Student: The target is a putative endonuclease containing a URI domain, from Bacteroidota.

Target sequence: MFRPHYIYILRSQQDGTYYKGYTENYLRRLAEHNNGKSEFTSGKIPWELIYVEELPDIRSALIREKKLKKCKKEYFEWLVLQSSNVLNGNS

Starting nanobody: QVQLQESGGGLVQAGGSLRLSCAASGTLFYILTMGWYRQAPGKEREFVATIQSIGLAKYADSVKGRFTISRDNAKNTVYLQMNSLKPEDTAVYYCAVRVIGPGARPGGFDYWGQGTQVTVSS

Tutor: All structures and outcomes here come from a prediction model, so real binding may differ.

Student: What does T33N+I100Q in the nanobody do?

Tutor: It is expected to reduce affinity. Originally, binder T33 hydrogen-bonds to target E48, while binder I100 nestles among target R11, I50, E77 and V80. The variant cannot be placed reliably, so disturbing either contact could be responsible.

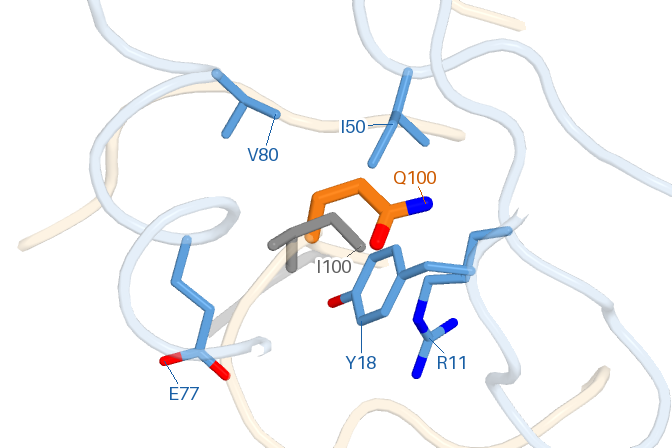
I100Q overlaid on the earlier pose near target R11, I50, E77 and V80, with the old side chain gray, the new orange and the target blue. These views use one predicted model apiece and draw its polar contacts as dashes; the description keeps to bonds found in a majority of the models.

Student: And L32H+R98N?

Tutor: The modelled interaction gets weaker. Binder L32 rests against target E48 and I50, and binder R98 forms a salt bridge with that glutamate. Neutral asparagine cannot keep the charge pairing, a plausible cost, though the new contacts are uncertain.

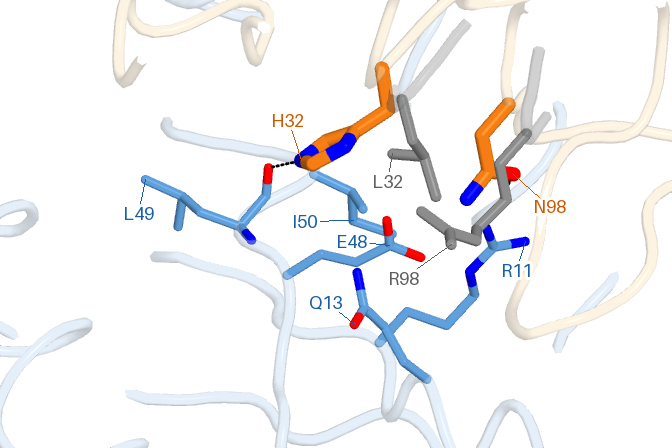
L32H+R98N near target E48, L49 and I50.

Student: What about P106Y?

Tutor: It is predicted to be harmless, without benefit, so the starting design remains the incumbent. Proline lies against target loop residue D15, and tyrosine also reaches its neighbor G16. Further contacts appear elsewhere, yet bring no overall gain.

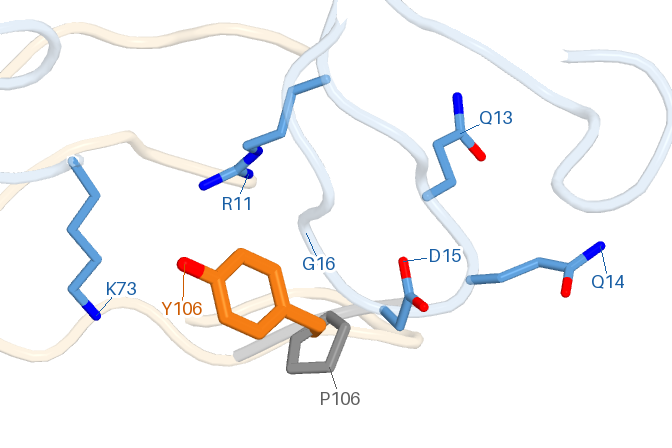
P106Y beside target Q13, Q14, D15 and G16.

Student: How does L32N+Q52N fare?

Tutor: The modelled interface deteriorates, with no dependable pose. Binder Q52 has no stable target contact to lose, so suspicion falls on replacing the leucine beside hydrophobic target I50, although the trial does not separate the changes.

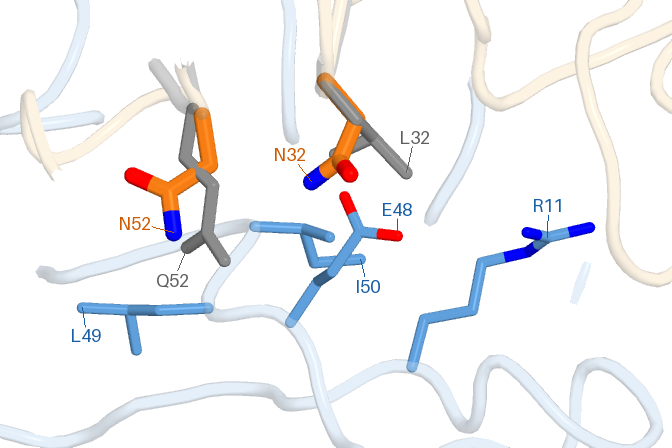
L32N+Q52N overlaid on the earlier pose near target E48, L49 and I50.

Student: What happens with G101A?

Tutor: It is predicted to boost binding and becomes the incumbent. Alanine, like glycine, only grazes target E77, but binder P102 now leans on that residue and binder Y30 gains target L81. Alanine restricts backbone freedom, so it may steady the binder's CDR3 loop.

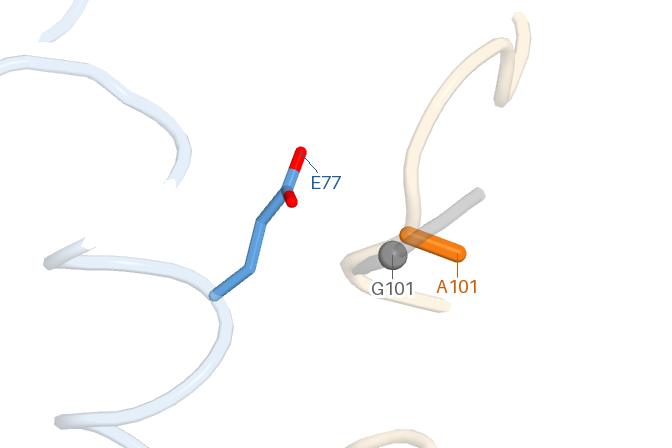
G101A beside target E77.

Student: From there, R98H+R105D?

Tutor: Affinity is expected to fall sharply. Histidine, usually neutral, is a poor substitute in the salt bridge to target E48, whereas binder R105 only skims target R11. Losing the bridge is a likely cause, but the variant's placement is unresolved.

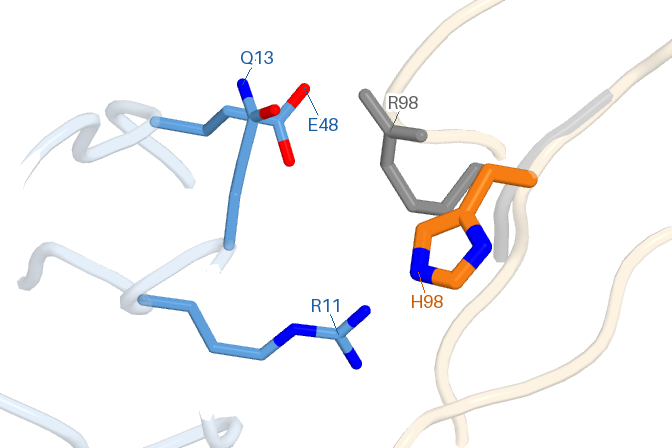
R98H overlaid on the earlier pose near target R11, Q13 and E48.

Student: What comes of Y30F+L32H?

Tutor: This pair is predicted to be harmful. Phenylalanine keeps target V80 and trades target L81 for L87 and N88. Histidine stays against target E48, leaves target I50 and hydrogen-bonds to the target L49 backbone. Despite gains elsewhere, binder T33 and G107 lose hydrogen bonds to target E48 and Q13, and binder I100 loses target E77, which may tip the balance.

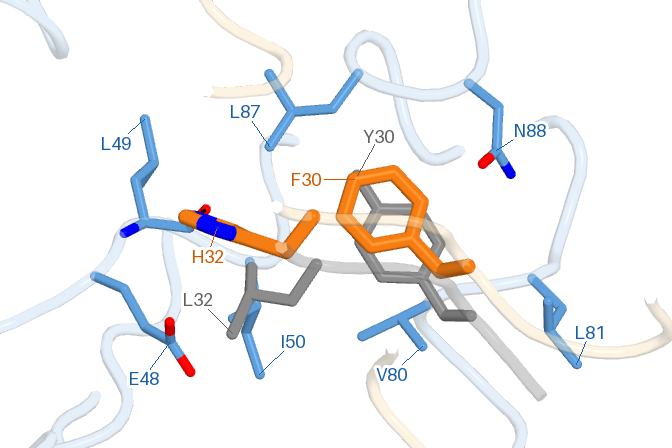
Y30F+L32H near target E48, L49, I50, V80 and L87.

Student: And I100G+A104F?

Tutor: The modelled interaction gets much weaker, and its geometry is unclear. Glycine removes the side chain that fills the space by target I50 and V80, probably leaving a gap. Binder A104 has only marginal contact with target R11, and added bulk there could also hurt.

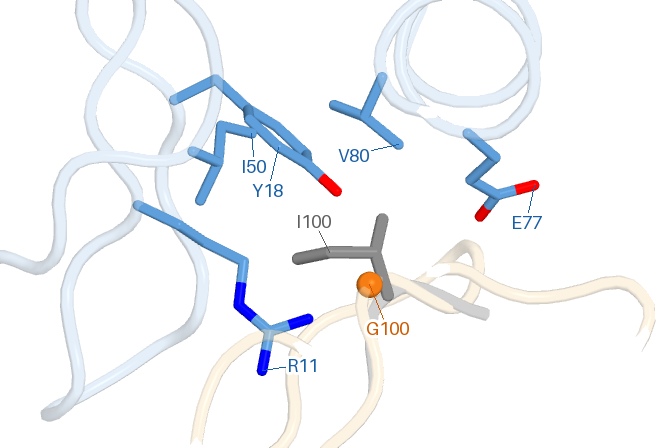
I100G overlaid on the earlier pose near target R11, I50, E77 and V80.

Student: How about Y30F+S53I?

Tutor: The modelled interface improves, and both changes join the incumbent. Phenylalanine retains target V80 and L81 and adds target I50. Isoleucine settles against target L87, which serine only brushes, and binder I54 gains target L27. Both changes remove a hydroxyl, which plausibly suits this hydrophobic patch, though neither earns credit alone.

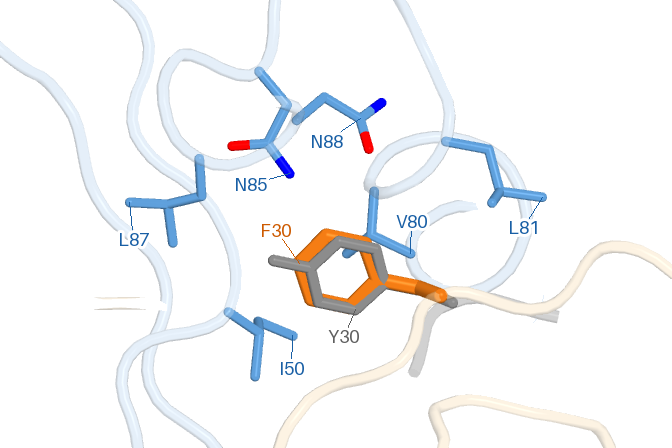
Y30F among target I50, V80, L81 and L87.

Student: What does L32Y+Q52Y do?

Tutor: It is predicted to diminish binding greatly. Binder L32 already sits against target E48 and I50, with binder Q52 at the edge of target L30 and E48. Two large rings may crowd the area, but there is no trustworthy pose to confirm that.

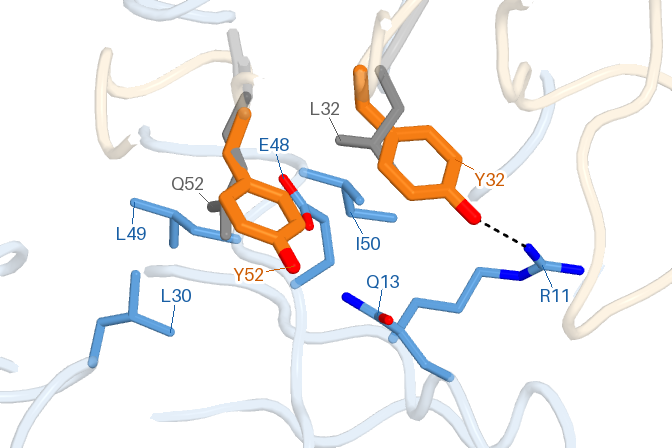
L32Y+Q52Y near target L30, E48 and I50.

Student: And F30A+P106K?

Tutor: A large reduction in affinity is expected. Alanine is too short to replace the ring spanning target I50, V80 and L81, and lysine replaces a rigid proline lying along target Q13, D15 and G16. With the new arrangement uncertain, either loss could matter.

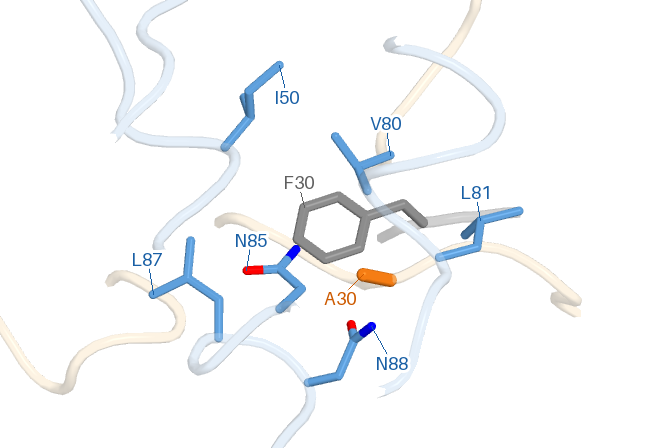
F30A near target I50, V80 and L81.

Student: What about F30M+I54F?

Tutor: The modelled interface deteriorates badly, leaving no clear pose. Flexible methionine replaces the flat ring, while bulkier phenylalanine replaces the isoleucine touching target L27, L49 and L87. Both positions stay hydrophobic, suggesting that shape matters too.

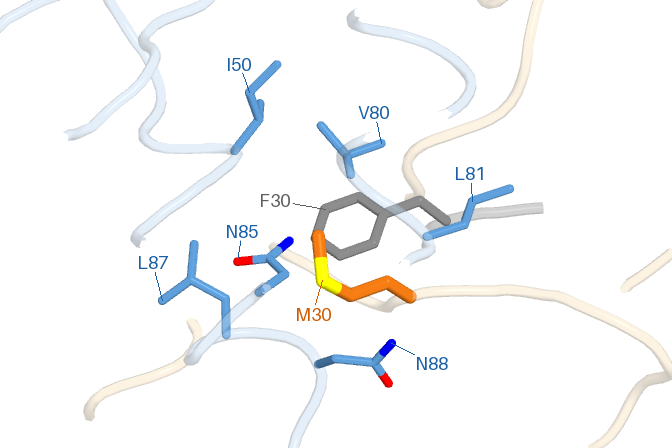
F30M near target I50, V80, L81 and L87.

Student: How does L32H+R105S turn out?

Tutor: It is expected to enhance affinity and becomes the incumbent. Histidine keeps leucine's contacts with target E48 and I50, adding hydrogen bonds to target E48 and the target L49 backbone. Serine just reaches target R11, where arginine has no lasting contact. Binder V99 gains a backbone hydrogen bond to target R11, while binder T33 loses its bond to target E48.

Student: Why does that differ from the earlier L32H trials?

Tutor: The accompanying change and the background both differ. Unlike in Y30F+L32H, histidine here adds polar bonds without giving up target I50. That may be the advantage, but R105S could contribute.

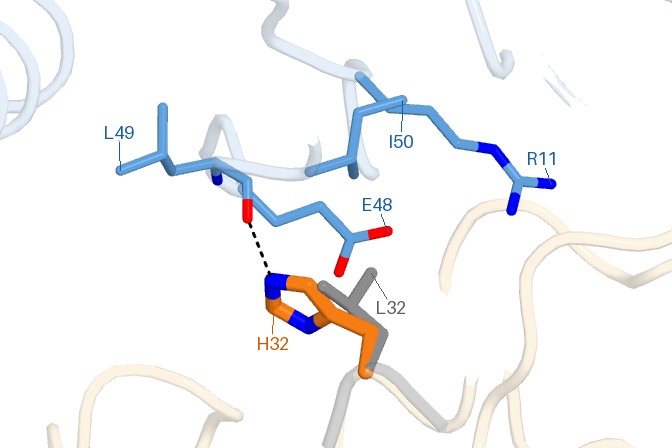
L32H beside target E48, L49 and I50.

Student: What follows from L28Q+I100N?

Tutor: The pair is predicted to be very harmful. Binder position 28 only grazes target L81 either way. Asparagine at 100, however, makes just glancing contact where isoleucine fits against target R11, I50, E77 and V80, and binder V99 loses its hydrogen bond. A polar amide probably suits this partly hydrophobic site poorly.

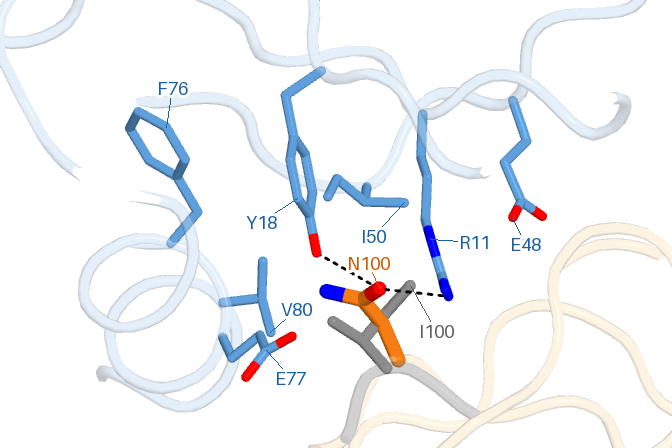
I100N among target R11, Y18, I50, F76, E77 and V80.

Student: And R98A alone?

Tutor: The modelled interaction gets far weaker. The salt bridge to target E48 disappears, binder H32 loses target L49 and I50, and binder V99 loses target R11. This single change isolates the arginine's importance and suggests that it also holds neighboring contacts in place.

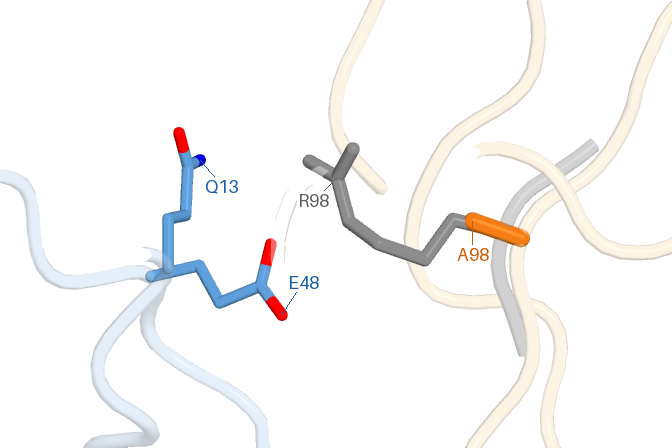
R98A near target Q13 and E48.

Student: What about T33Y+S105Q?

Tutor: It is predicted to diminish binding severely. Binder T33 and S105 only skim target E48 and R11, respectively, and the variant has no reliable placement, so the contacts do not explain it. Tyrosine might simply be too large there.

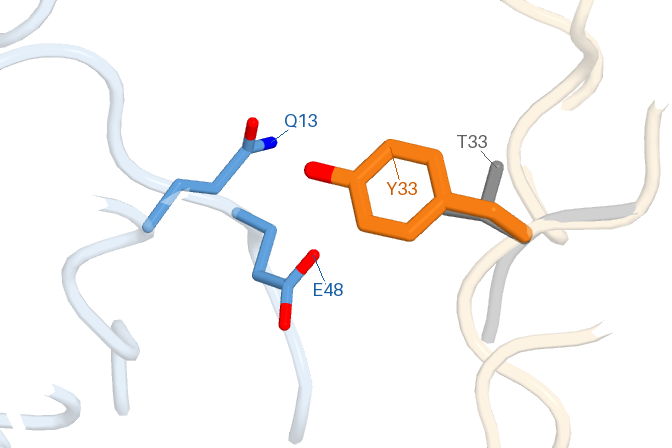
T33Y overlaid on the earlier pose near target Q13 and E48.

Student: And S105E?

Tutor: Expected affinity is about the same, so the incumbent stays. Serine's faint contact with target R11 gives way to no consistent contact, and glutamate forms no salt bridge.

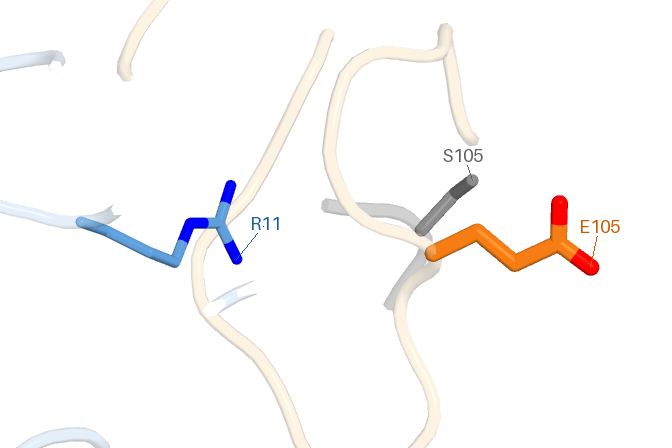
S105E near target R11.

Student: What does L28Y+F30Y do?

Tutor: The modelled interface deteriorates markedly. Binder position 28 loses its slight touch on target L81. Tyrosine at 30 hydrogen-bonds to the target I50 backbone and meets target V80 and L81, but gives up phenylalanine's packing against target I50 and L87. The bond may not repay that loss, although L28Y could share the blame.

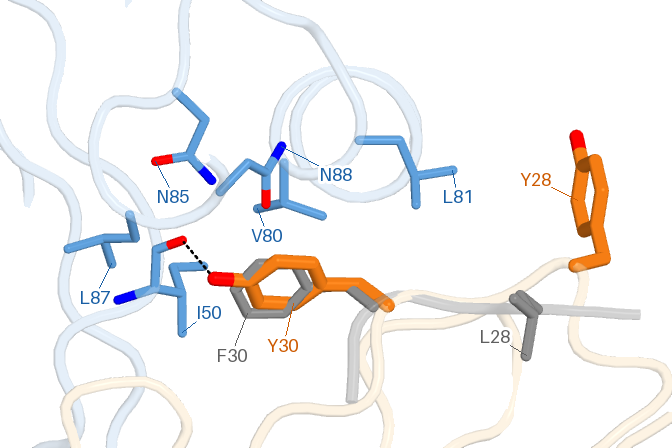
L28Y+F30Y near target I50, V80, L81 and L87.

Student: Which design is best overall?

Tutor: The one carrying Y30F+L32H+S53I+G101A+R105S. It is predicted to bind far better than the start, with a confidently modelled interface.

Final sequence: QVQLQESGGGLVQAGGSLRLSCAASGTLFFIHTMGWYRQAPGKEREFVATIQIIGLAKYADSVKGRFTISRDNAKNTVYLQMNSLKPEDTAVYYCAVRVIAPGASPGGFDYWGQGTQVTVSS

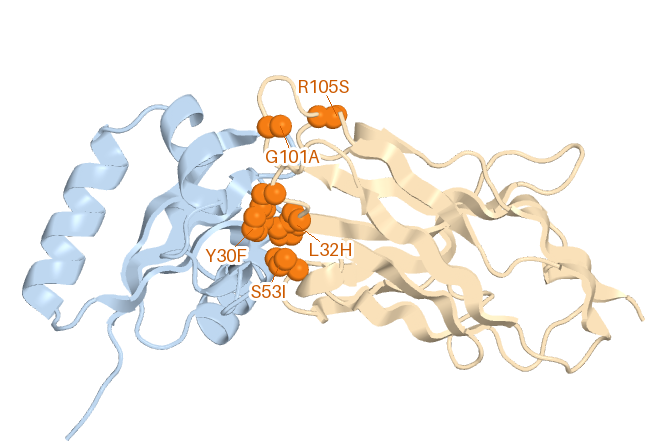
The final complex, with the target pale blue, the binder pale orange and the side chains that differ from the start as orange spheres.

Student: So what does this target want from a binder?

Tutor: The predictions favor well-fitted hydrophobic side chains: binder F30 and I100 around target I50 and V80, and binder I53 and I54 against target L87 and L27, respectively. At target E48, they favor a salt bridge from binder R98 and, in this background, hydrogen bonding from binder H32. In CDR3, alanine is preferred to glycine at 101, binder P102 and P106 supply packing, and the backbone hydrogen-bonds to target R11 and Q13.

Binder positions 105 and 106 tolerate some variation. The predictions argue against removing R98 and, on evidence from paired changes, against making 100 tiny or polar, replacing F30, or putting large rings at 32, 33, 52 or 54.